Engineer: One tryptophan stands out on this face of aldoketomutase from Pseudomonas: it sits on a strand, near a loop carrying two aspartates. The binder is an antibody Fv, numbered sequentially along each chain.

Target: MPKLIHTEIRVTDINISLRFYQQAFGLKETHRIEFDDFSLVYLRNFESEAEIELTWNSGQAEYSHGSGYGQVAFVVDDLGLHFKQLCNLGLKPAPIKEFRRGDELLARSFFIQDPDGYKIKVLQRGGHYQ

Starting heavy and light chains: VH: EVQLVESGPGLVQPSQSLSITCTVSGFSLTTFSVHWVRQSPGKGLEWLGVIYATGSIKYNAAFISRLSITKDNSKSQVFFKMNSLQPNDTAVYYCDRGRTEEDPTGYWGQGTLVTVSA VL: DVLMTQSPLSLPVSLGDQASISCRSSQTLPPYRGYIFLEWYLQKPGQSPKLLIYKVSNRAYGVPDRFSGSGSGTDFTLKISRVEAEDLGVYYCFQSQESSHTFGGGTKLEIK

Folding the sequences together gives this model.
Amino acid sequence: MPKLIHTEIRVTDINISLRFYQQAFGLKETHRIEFDDFSLVYLRNFESEAEIELTWNSGQAEYSHGSGYGQVAFVVDDLGLHFKQLCNLGLKPAPIKEFRRGDELLARSFFIQDPDGYKIKVLQRGGHYQ
Amino acid sequence: EVQLVESGPGLVQPSQSLSITCTVSGFSLTTFSVHWVRQSPGKGLEWLGVIYATGSIKYNAAFISRLSITKDNSKSQVFFKMNSLQPNDTAVYYCDRGRTEEDPTGYWGQGTLVTVSA
Amino acid sequence: DVLMTQSPLSLPVSLGDQASISCRSSQTLPPYRGYIFLEWYLQKPGQSPKLLIYKVSNRAYGVPDRFSGSGSGTDFTLKISRVEAEDLGVYYCFQSQESSHTFGGGTKLEIK
């Protein structure tokens, strides 16, 4: 049975991205593969085996995300607390919003951007989002 | 103009430490890696280690216990330190710039001879 | 560690000859993003090594097209289609992808 192991994003500065993901989501580097002209760095925390792969290409100052990138998502146990923690770090998350169908609350979430502008959705744990 | 210049002590006594500074110009240490290589008289080339643009470091396993590579990006300098030198560490020591896809040119310093007295 | 074995150790030629230098790795060099990080250098007496070929087959800036590189897996070759006097010296292969980076032992290209 195939297993989903990681999602890749391309970043302009590995160390800035590492700091962001450590501060925002407690991700730690698990592995690294480096060459003179590109580097691959793998991040996770103990909550999941799934990783984010950061790819750095020498000399590349910016990236277009195209029309097809949506977001990567995290669940947290206390959305309000996490939102406040990110604000205190100066990371500027967007306001918490509810997603509803009629009176049914389907999700509570907010967005934040990483250092390269990749949108990340942060959701309150519950329902489908476990 | 890309340039690398090694500056070292020339002569080292046995069991002393070697320090070499590689001063670079014409490129940024935040974009390019710098490798260290030595060549002993009558022997071939030996790779010693690298400091990558990201700041991470890899050492030749045979030297890891006595070798330290660091850099200062703002000063355009890479620092090479090797402890416990012996006469068989006598060699010409080079720093060289790693290549990228956008700049695939190889650049080496002129090398600095380090002699460890017998 | 990956051992890089060059052959021959010495290659005597006449000017205008074709020359072929072999480099064999002790283990397969797998591609990363389609590339194998295998290089060839020429060192002339009293000079620093000069890059000739990178990523198996790409000529460095200013390298004449009589130099060509090829190979995959464990077997890599540098060819010089017509040797000129400026081509004489010691040739080294180098891998920079596995474990400690390693040079081959060198091949001296010299006049018969």

What does the starting design do here?

Analyst: Structures and binding effects alike are computed, taken from how a structure prediction model scores the interface; nothing is measured. In the model, heavy A53 rests against target W56, heavy S33 and H35 hydrogen-bond to target D36, and light K55 forms a salt bridge with target D37. Light Y32 and F37 lie against target F35. This design is the first template.

Engineer: Round 1 is heavy S56G/R99K/T100F. In CDR-H2, S56 hydrogen-bonds to target E34. In CDR-H3, R99 only skims target D36 and D37, while T100 sits against target S58. What happens?

Analyst: The set is predicted to be strongly harmful, so the template stays. The model settles on no reliable pose, so there are no new contacts to read and no edit can be singled out.

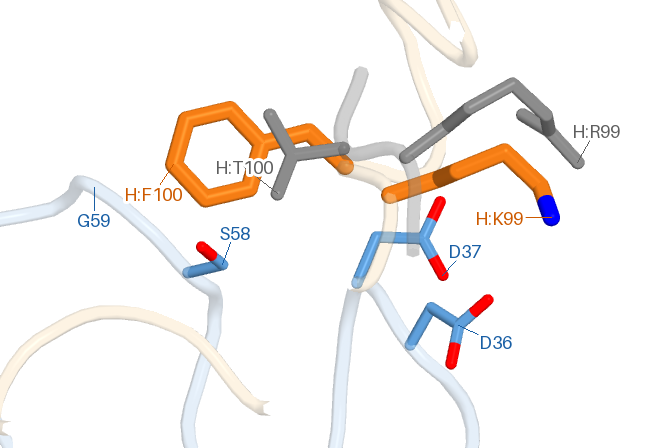
Heavy T100F and R99K laid onto the earlier design's pose, near target D36, D37, S58 and G59; old side chains are gray, new ones orange and target residues blue. These views use one predicted model apiece and draw its polar contacts as dashes; only those that persist from model to model count as bonds in the text.

Engineer: Round 2 pairs heavy Y52H with light R33F. Y52, in CDR-H2, contacts target E34 and F35. R33, in CDR-L1, lies along target F38 and hydrogen-bonds to target N57.

Analyst: Together they are predicted to be harmful, and the template is unchanged. H52 keeps E34 but loses F35. F33 gains target I33 and L40 beside F38, but gives up the bond to N57, and light Q97 loses F35. A likely reason is that phenylalanine cannot replace arginine's polar contact, though the histidine may share the blame.

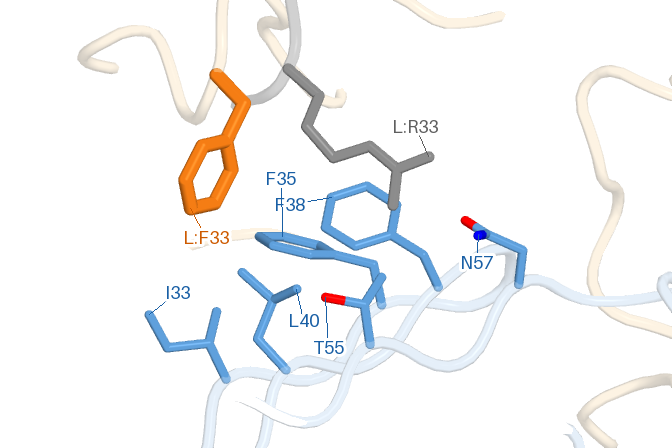
Light R33F, with target I33, F35, F38, L40, T55 and N57.

Engineer: Round 3 is heavy T31I with light R33W. T31, in CDR-H1, hydrogen-bonds to target S58 through its backbone, and R33 has the contacts just described.

Analyst: This pair is predicted to be strongly harmful; the template holds. Neither new side chain has a dependable placement, so the contacts cannot say which edit matters.

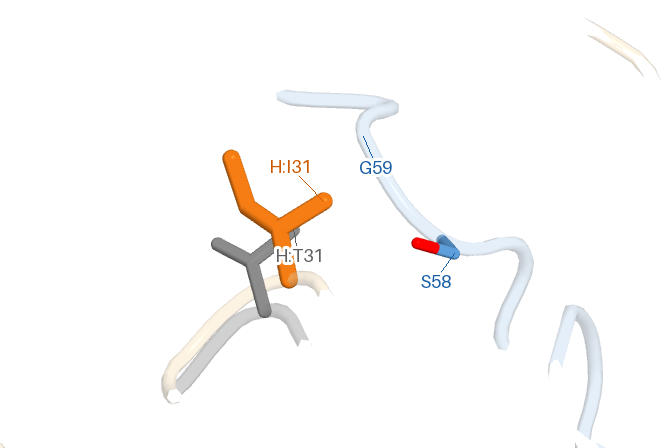
Heavy T31I, with target S58 and G59.

Engineer: Round 4 is heavy A53P/light Y35R. A53, in CDR-H2, touches target W56; Y35, in CDR-L1, has no steady partner.

Analyst: The predicted effect is neutral, and neither edit is carried forward. P53 still meets W56, and R35 forms a salt bridge with target D37, as opposite charges should. Against that, heavy T31 loses its bond to S58, heavy T54 leaves W56 and light Q97 leaves F35, which may cancel the gain.

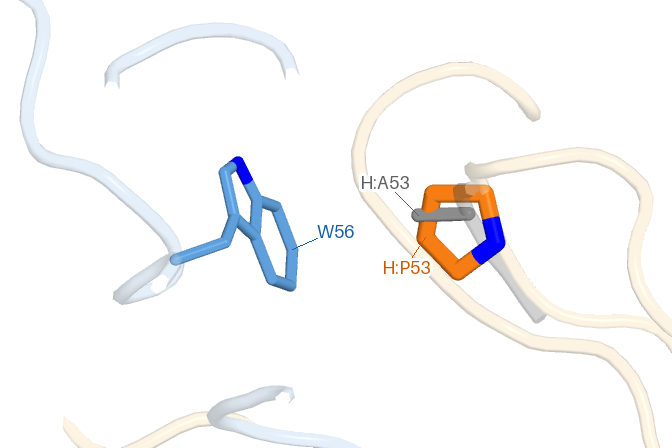
Heavy A53P, with target W56.

Engineer: Round 5 is heavy F32Y/Y52F/light Y35R. F32, in CDR-H1, has no steady target contact, nor does Y35. Y52 still covers target E34 and F35.

Analyst: Again the predicted effect is neutral, and the template remains the starting design. F52 keeps both of Y52's neighbors, Y32 finds none, and R35 pairs with target D37 while Q97 loses F35. Perhaps the added salt bridge only offsets that loss.

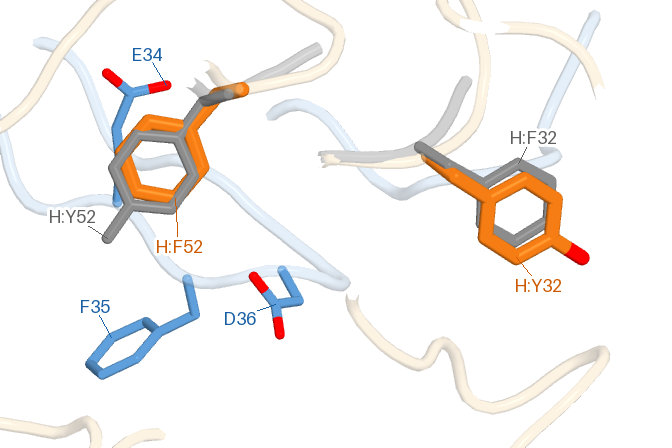
Heavy Y52F and F32Y, with target E34, F35 and D36.

Engineer: Round 6 is heavy T31R/A53P/light Y35R. T31 offers its backbone bond to target S58, A53 touches target W56, and Y35 is unengaged.

Analyst: This set is predicted to be helpful, and all three edits enter the template. R31 comes only loosely near target W56 and G59, P53 stays on W56, R35 hovers by D37 and F38, and heavy T54 leaves W56. Since round 4 had the other two edits and was neutral, T31R appears to make the difference, although such faint contacts don't explain how.

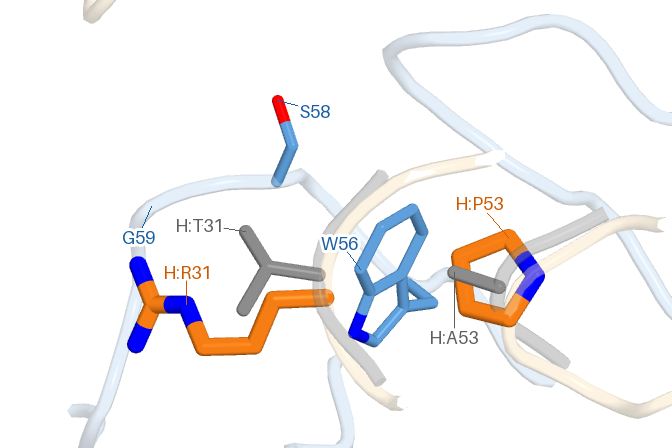
Heavy T31R and A53P, with target W56, S58 and G59.

Engineer: Round 7 is heavy Y52K/E101Q/light R33I. In the new template, Y52's side chain also hydrogen-bonds to the backbone of target E34, besides contacting E34 and F35. E101, in CDR-H3, passes near target D37, and R33 lies on target F38.

Analyst: The trio is predicted to be strongly harmful, so the template stands. Charge alone might favor lysine near E34 and glutamine near D37, but no trustworthy pose emerges, and the contacts leave the result unexplained.

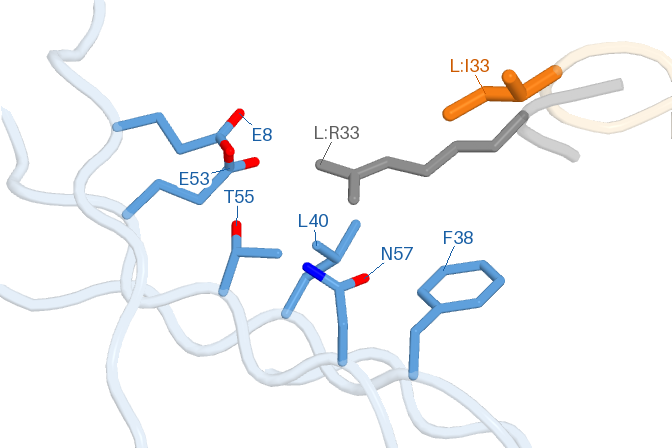
Light R33I laid onto the earlier design's pose, with target E8, F38, L40, E53, T55 and N57.

Engineer: Round 8 is heavy S33R/light S96F. S33, in CDR-H1, hydrogen-bonds to target D36; S96, in CDR-L3, grazes target F35.

Analyst: Strong harm is predicted, and the template is kept. The model gives neither side chain a firm position. Both edits put a large side chain where a small one sat, so crowding is a plausible cause, but not one the contacts can confirm.

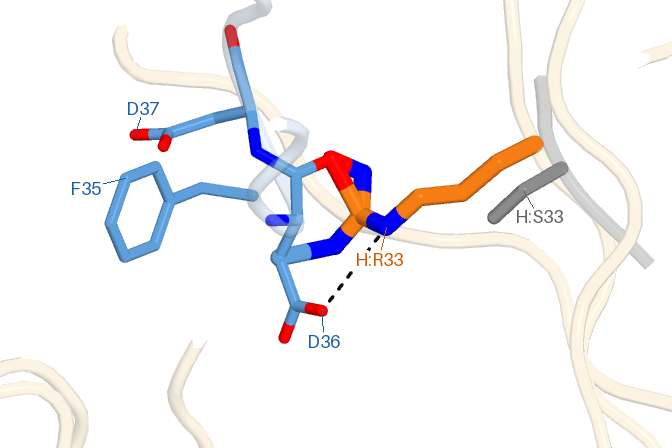
Heavy S33R, with target F35, D36 and D37.

Engineer: Round 9 is heavy T100K/light R33I. T100 now contacts target D37 and S58, and R33 lies on target F38.

Analyst: The pair is predicted to be harmful and is set aside. K100 keeps S58 but not D37, despite its opposite charge. I33 stays on F38, and heavy P53 loses W56. The lost packing may be the cost, shared between the edits in an unknown way.

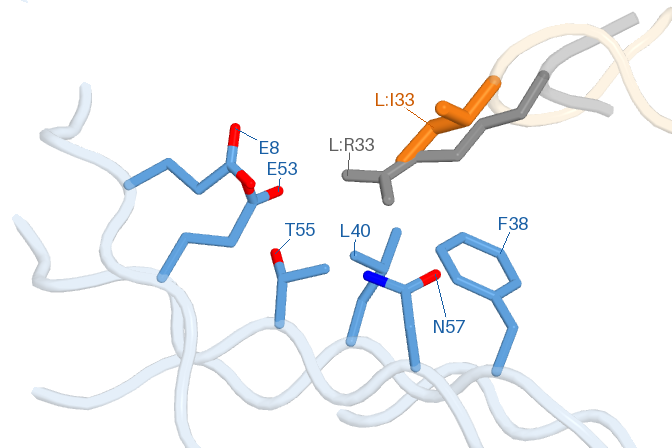
Light R33I, with target E8, F38, L40, E53, T55 and N57.

Engineer: Round 10 is heavy Y52F/light Y32I. Y52 contacts target E34 and F35 and bonds to E34's backbone; Y32, in CDR-L1, sits against target F35.

Analyst: These edits are predicted to be helpful, and both join the template. F52 still covers E34 and F35 without the hydrogen bond, and I32 still meets F35. Two less polar side chains may suit the greasy F35 better, but the contact list shows no gain, and the edits were not separated.

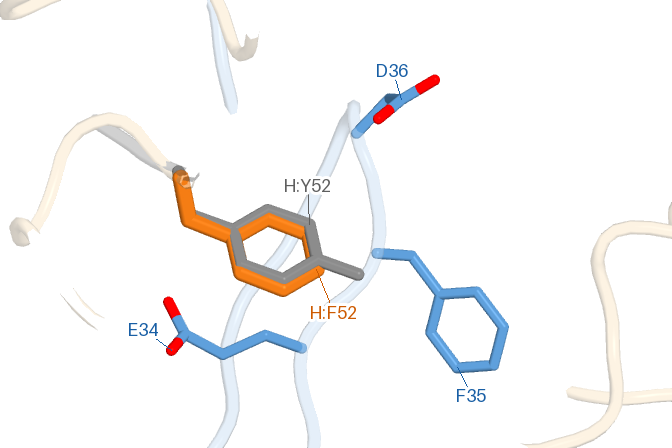
Heavy Y52F, with target E34, F35 and D36.

Engineer: Round 11 is heavy S56Y/E101R. S56 contacts target R32 and hydrogen-bonds to target E34, while E101 puts a negative charge close to target D37.

Analyst: Harm is predicted, and the template does not move. Y56 touches R32 and E34 but loses the bond to E34. R101 gains plenty: contacts with D37 and N57, hydrogen bonds to N57 and D37's backbone, and a backbone bond to S58. Light R33 reaches L40 but loses its bond to N57, heavy T54 loses one to R32, and heavy T100 leaves D37. The new contacts seem to come at the expense of established ones.

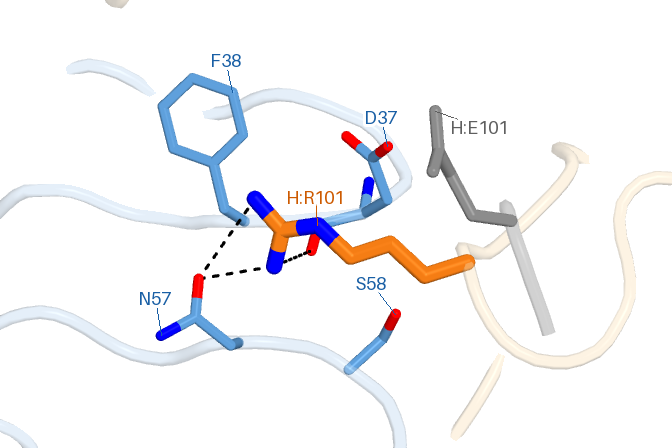
Heavy E101R, with target D37, F38, N57 and S58.

Engineer: Round 12 is heavy F52W/T100S. F52 covers target E34 and F35; T100 covers target D37 and S58.

Analyst: The predicted effect is harmful, and the template is retained. W52 keeps E34 but loses F35, and S100 barely reaches its old neighbors. Elsewhere, heavy S56 bonds to R32, R99 forms a salt bridge with D37 and E101 gains a backbone bond to S58, while heavy E102 loses S58 and light R33 loses N57. Side-chain size may matter at both edited positions.

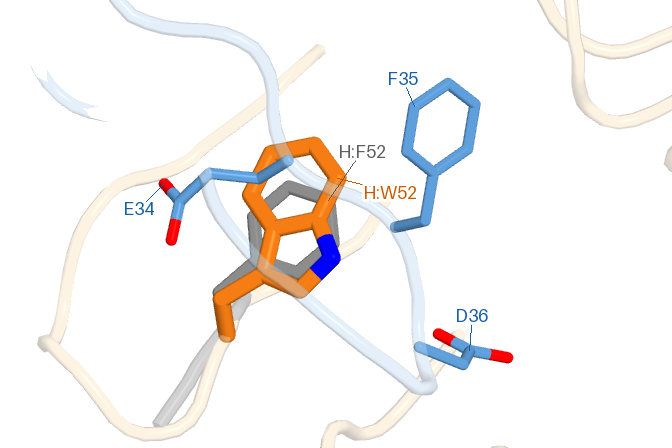
Heavy F52W, with target E34, F35 and D36.

Engineer: Round 13 is heavy H35N/light K55H. H35, in CDR-H1, hydrogen-bonds to target D36 and rests on it; K55, in CDR-L2, forms a salt bridge with target D37.

Analyst: The two are predicted to be strongly harmful, and neither is kept. N35 and H55 both end up without a steady target contact. Losing both holds on the acidic loop probably accounts for it, in proportions the round cannot reveal.

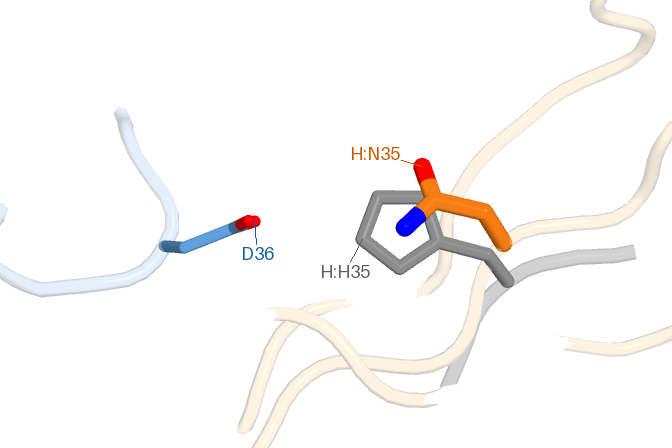
Heavy H35N, with target D36.

Engineer: Round 14 is heavy V50T/light R33N. V50, in CDR-H2, lightly brushes target D36; R33 contacts target F38 and hydrogen-bonds to target N57.

Analyst: Strongly harmful, by the prediction, so the template persists. T50 touches nothing steadily, N33 keeps F38 but not N57, and heavy H35 no longer rests on D36. Asparagine is shorter than arginine, which may explain the lost bond, though not necessarily the whole drop.

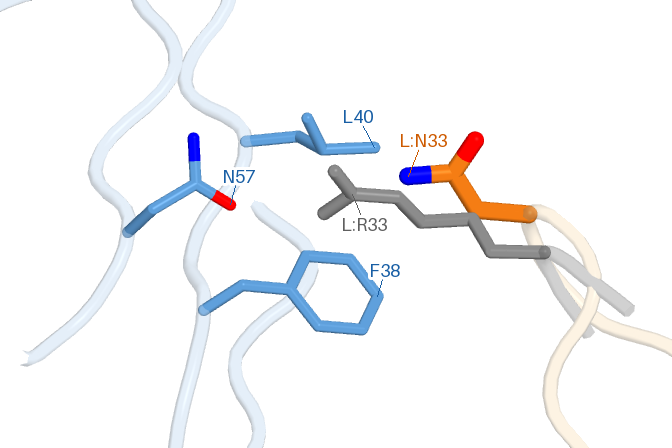
Light R33N, with target F38, L40 and N57.

Engineer: Round 15 is heavy T54N/light F37M. T54, in CDR-H2, contacts target I14, bonds to target N15 through its backbone, and hydrogen-bonds to target R32 and E34. F37, in CDR-L1, lies against target F35 and F38.

Analyst: This exchange is predicted to be harmless but no improvement, so the template is unchanged. N54 keeps every hydrogen bond and loses I14; M37 keeps only F35. Light R35 picks up F38, while light K55 loses its salt bridge with D37. The polar part of position 54 survives, which may be why little changes.

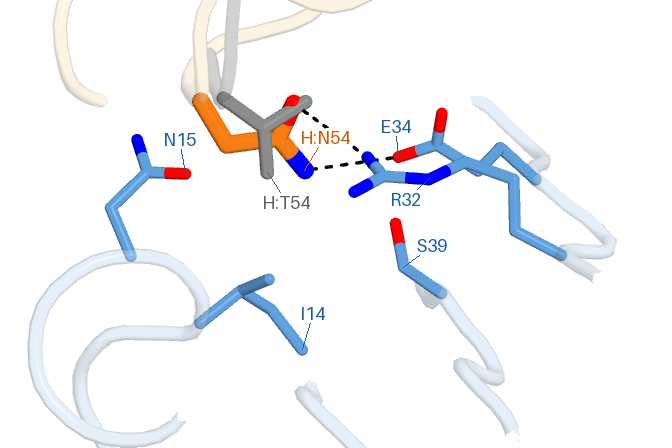
Heavy T54N, with target I14, N15, R32, E34 and S39.

Engineer: Which design stands at the end?

Analyst: The round 10 design, carrying heavy T31R/Y52F/A53P and light Y32I/Y35R. Together these edits are predicted to be strongly helpful relative to the start, with moderate confidence in the modelled interface.

Final heavy and light chains: VH: EVQLVESGPGLVQPSQSLSITCTVSGFSLTRFSVHWVRQSPGKGLEWLGVIFPTGSIKYNAAFISRLSITKDNSKSQVFFKMNSLQPNDTAVYYCDRGRTEEDPTGYWGQGTLVTVSA VL: DVLMTQSPLSLPVSLGDQASISCRSSQTLPPIRGRIFLEWYLQKPGQSPKLLIYKVSNRAYGVPDRFSGSGSGTDFTLKISRVEAEDLGVYYCFQSQESSHTFGGGTKLEIK

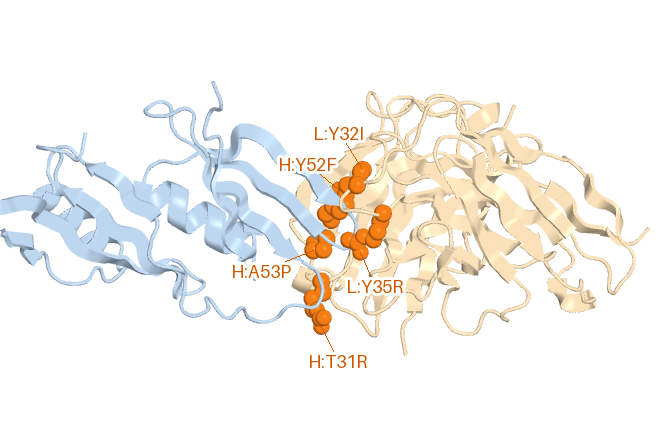
The whole final complex, target pale blue and binder pale orange, with the side chains that differ from the start as orange spheres.

Engineer: What does this target want from a binder?

Analyst: The predictions favor a polar grip on the aspartate loop beside a greasy patch on F35 and F38. For D36, they favor a small hydroxyl at heavy 33 and histidine at heavy 35. Lysine at light 55 suits D37, though round 15 loses that salt bridge without predicted harm.

Over F35, phenylalanine at heavy 52 looks best: histidine and tryptophan each lose that contact. Isoleucine at light 32 and phenylalanine at light 37 add to the patch, with methionine tolerated at 37. Light 33 favors arginine, which can cover F38 and bond to N57; every replacement comes in a harmful round, always with a partner edit.

Heavy 54 wants a small polar side chain, and serine is the safer choice at 56. Threonine fits heavy 100 better than the phenylalanine, lysine or serine tried, again with partner edits. Alanine and proline at heavy 53 both meet W56, and arginine at heavy 31 looks useful for reasons the contacts leave open.

Avoid bulk at heavy 33, and don't trust charge alone: heavy E101 sits near D37, yet both rounds replacing it are predicted to be harmful. Nor does a longer contact list guarantee better predicted binding, as round 11 shows.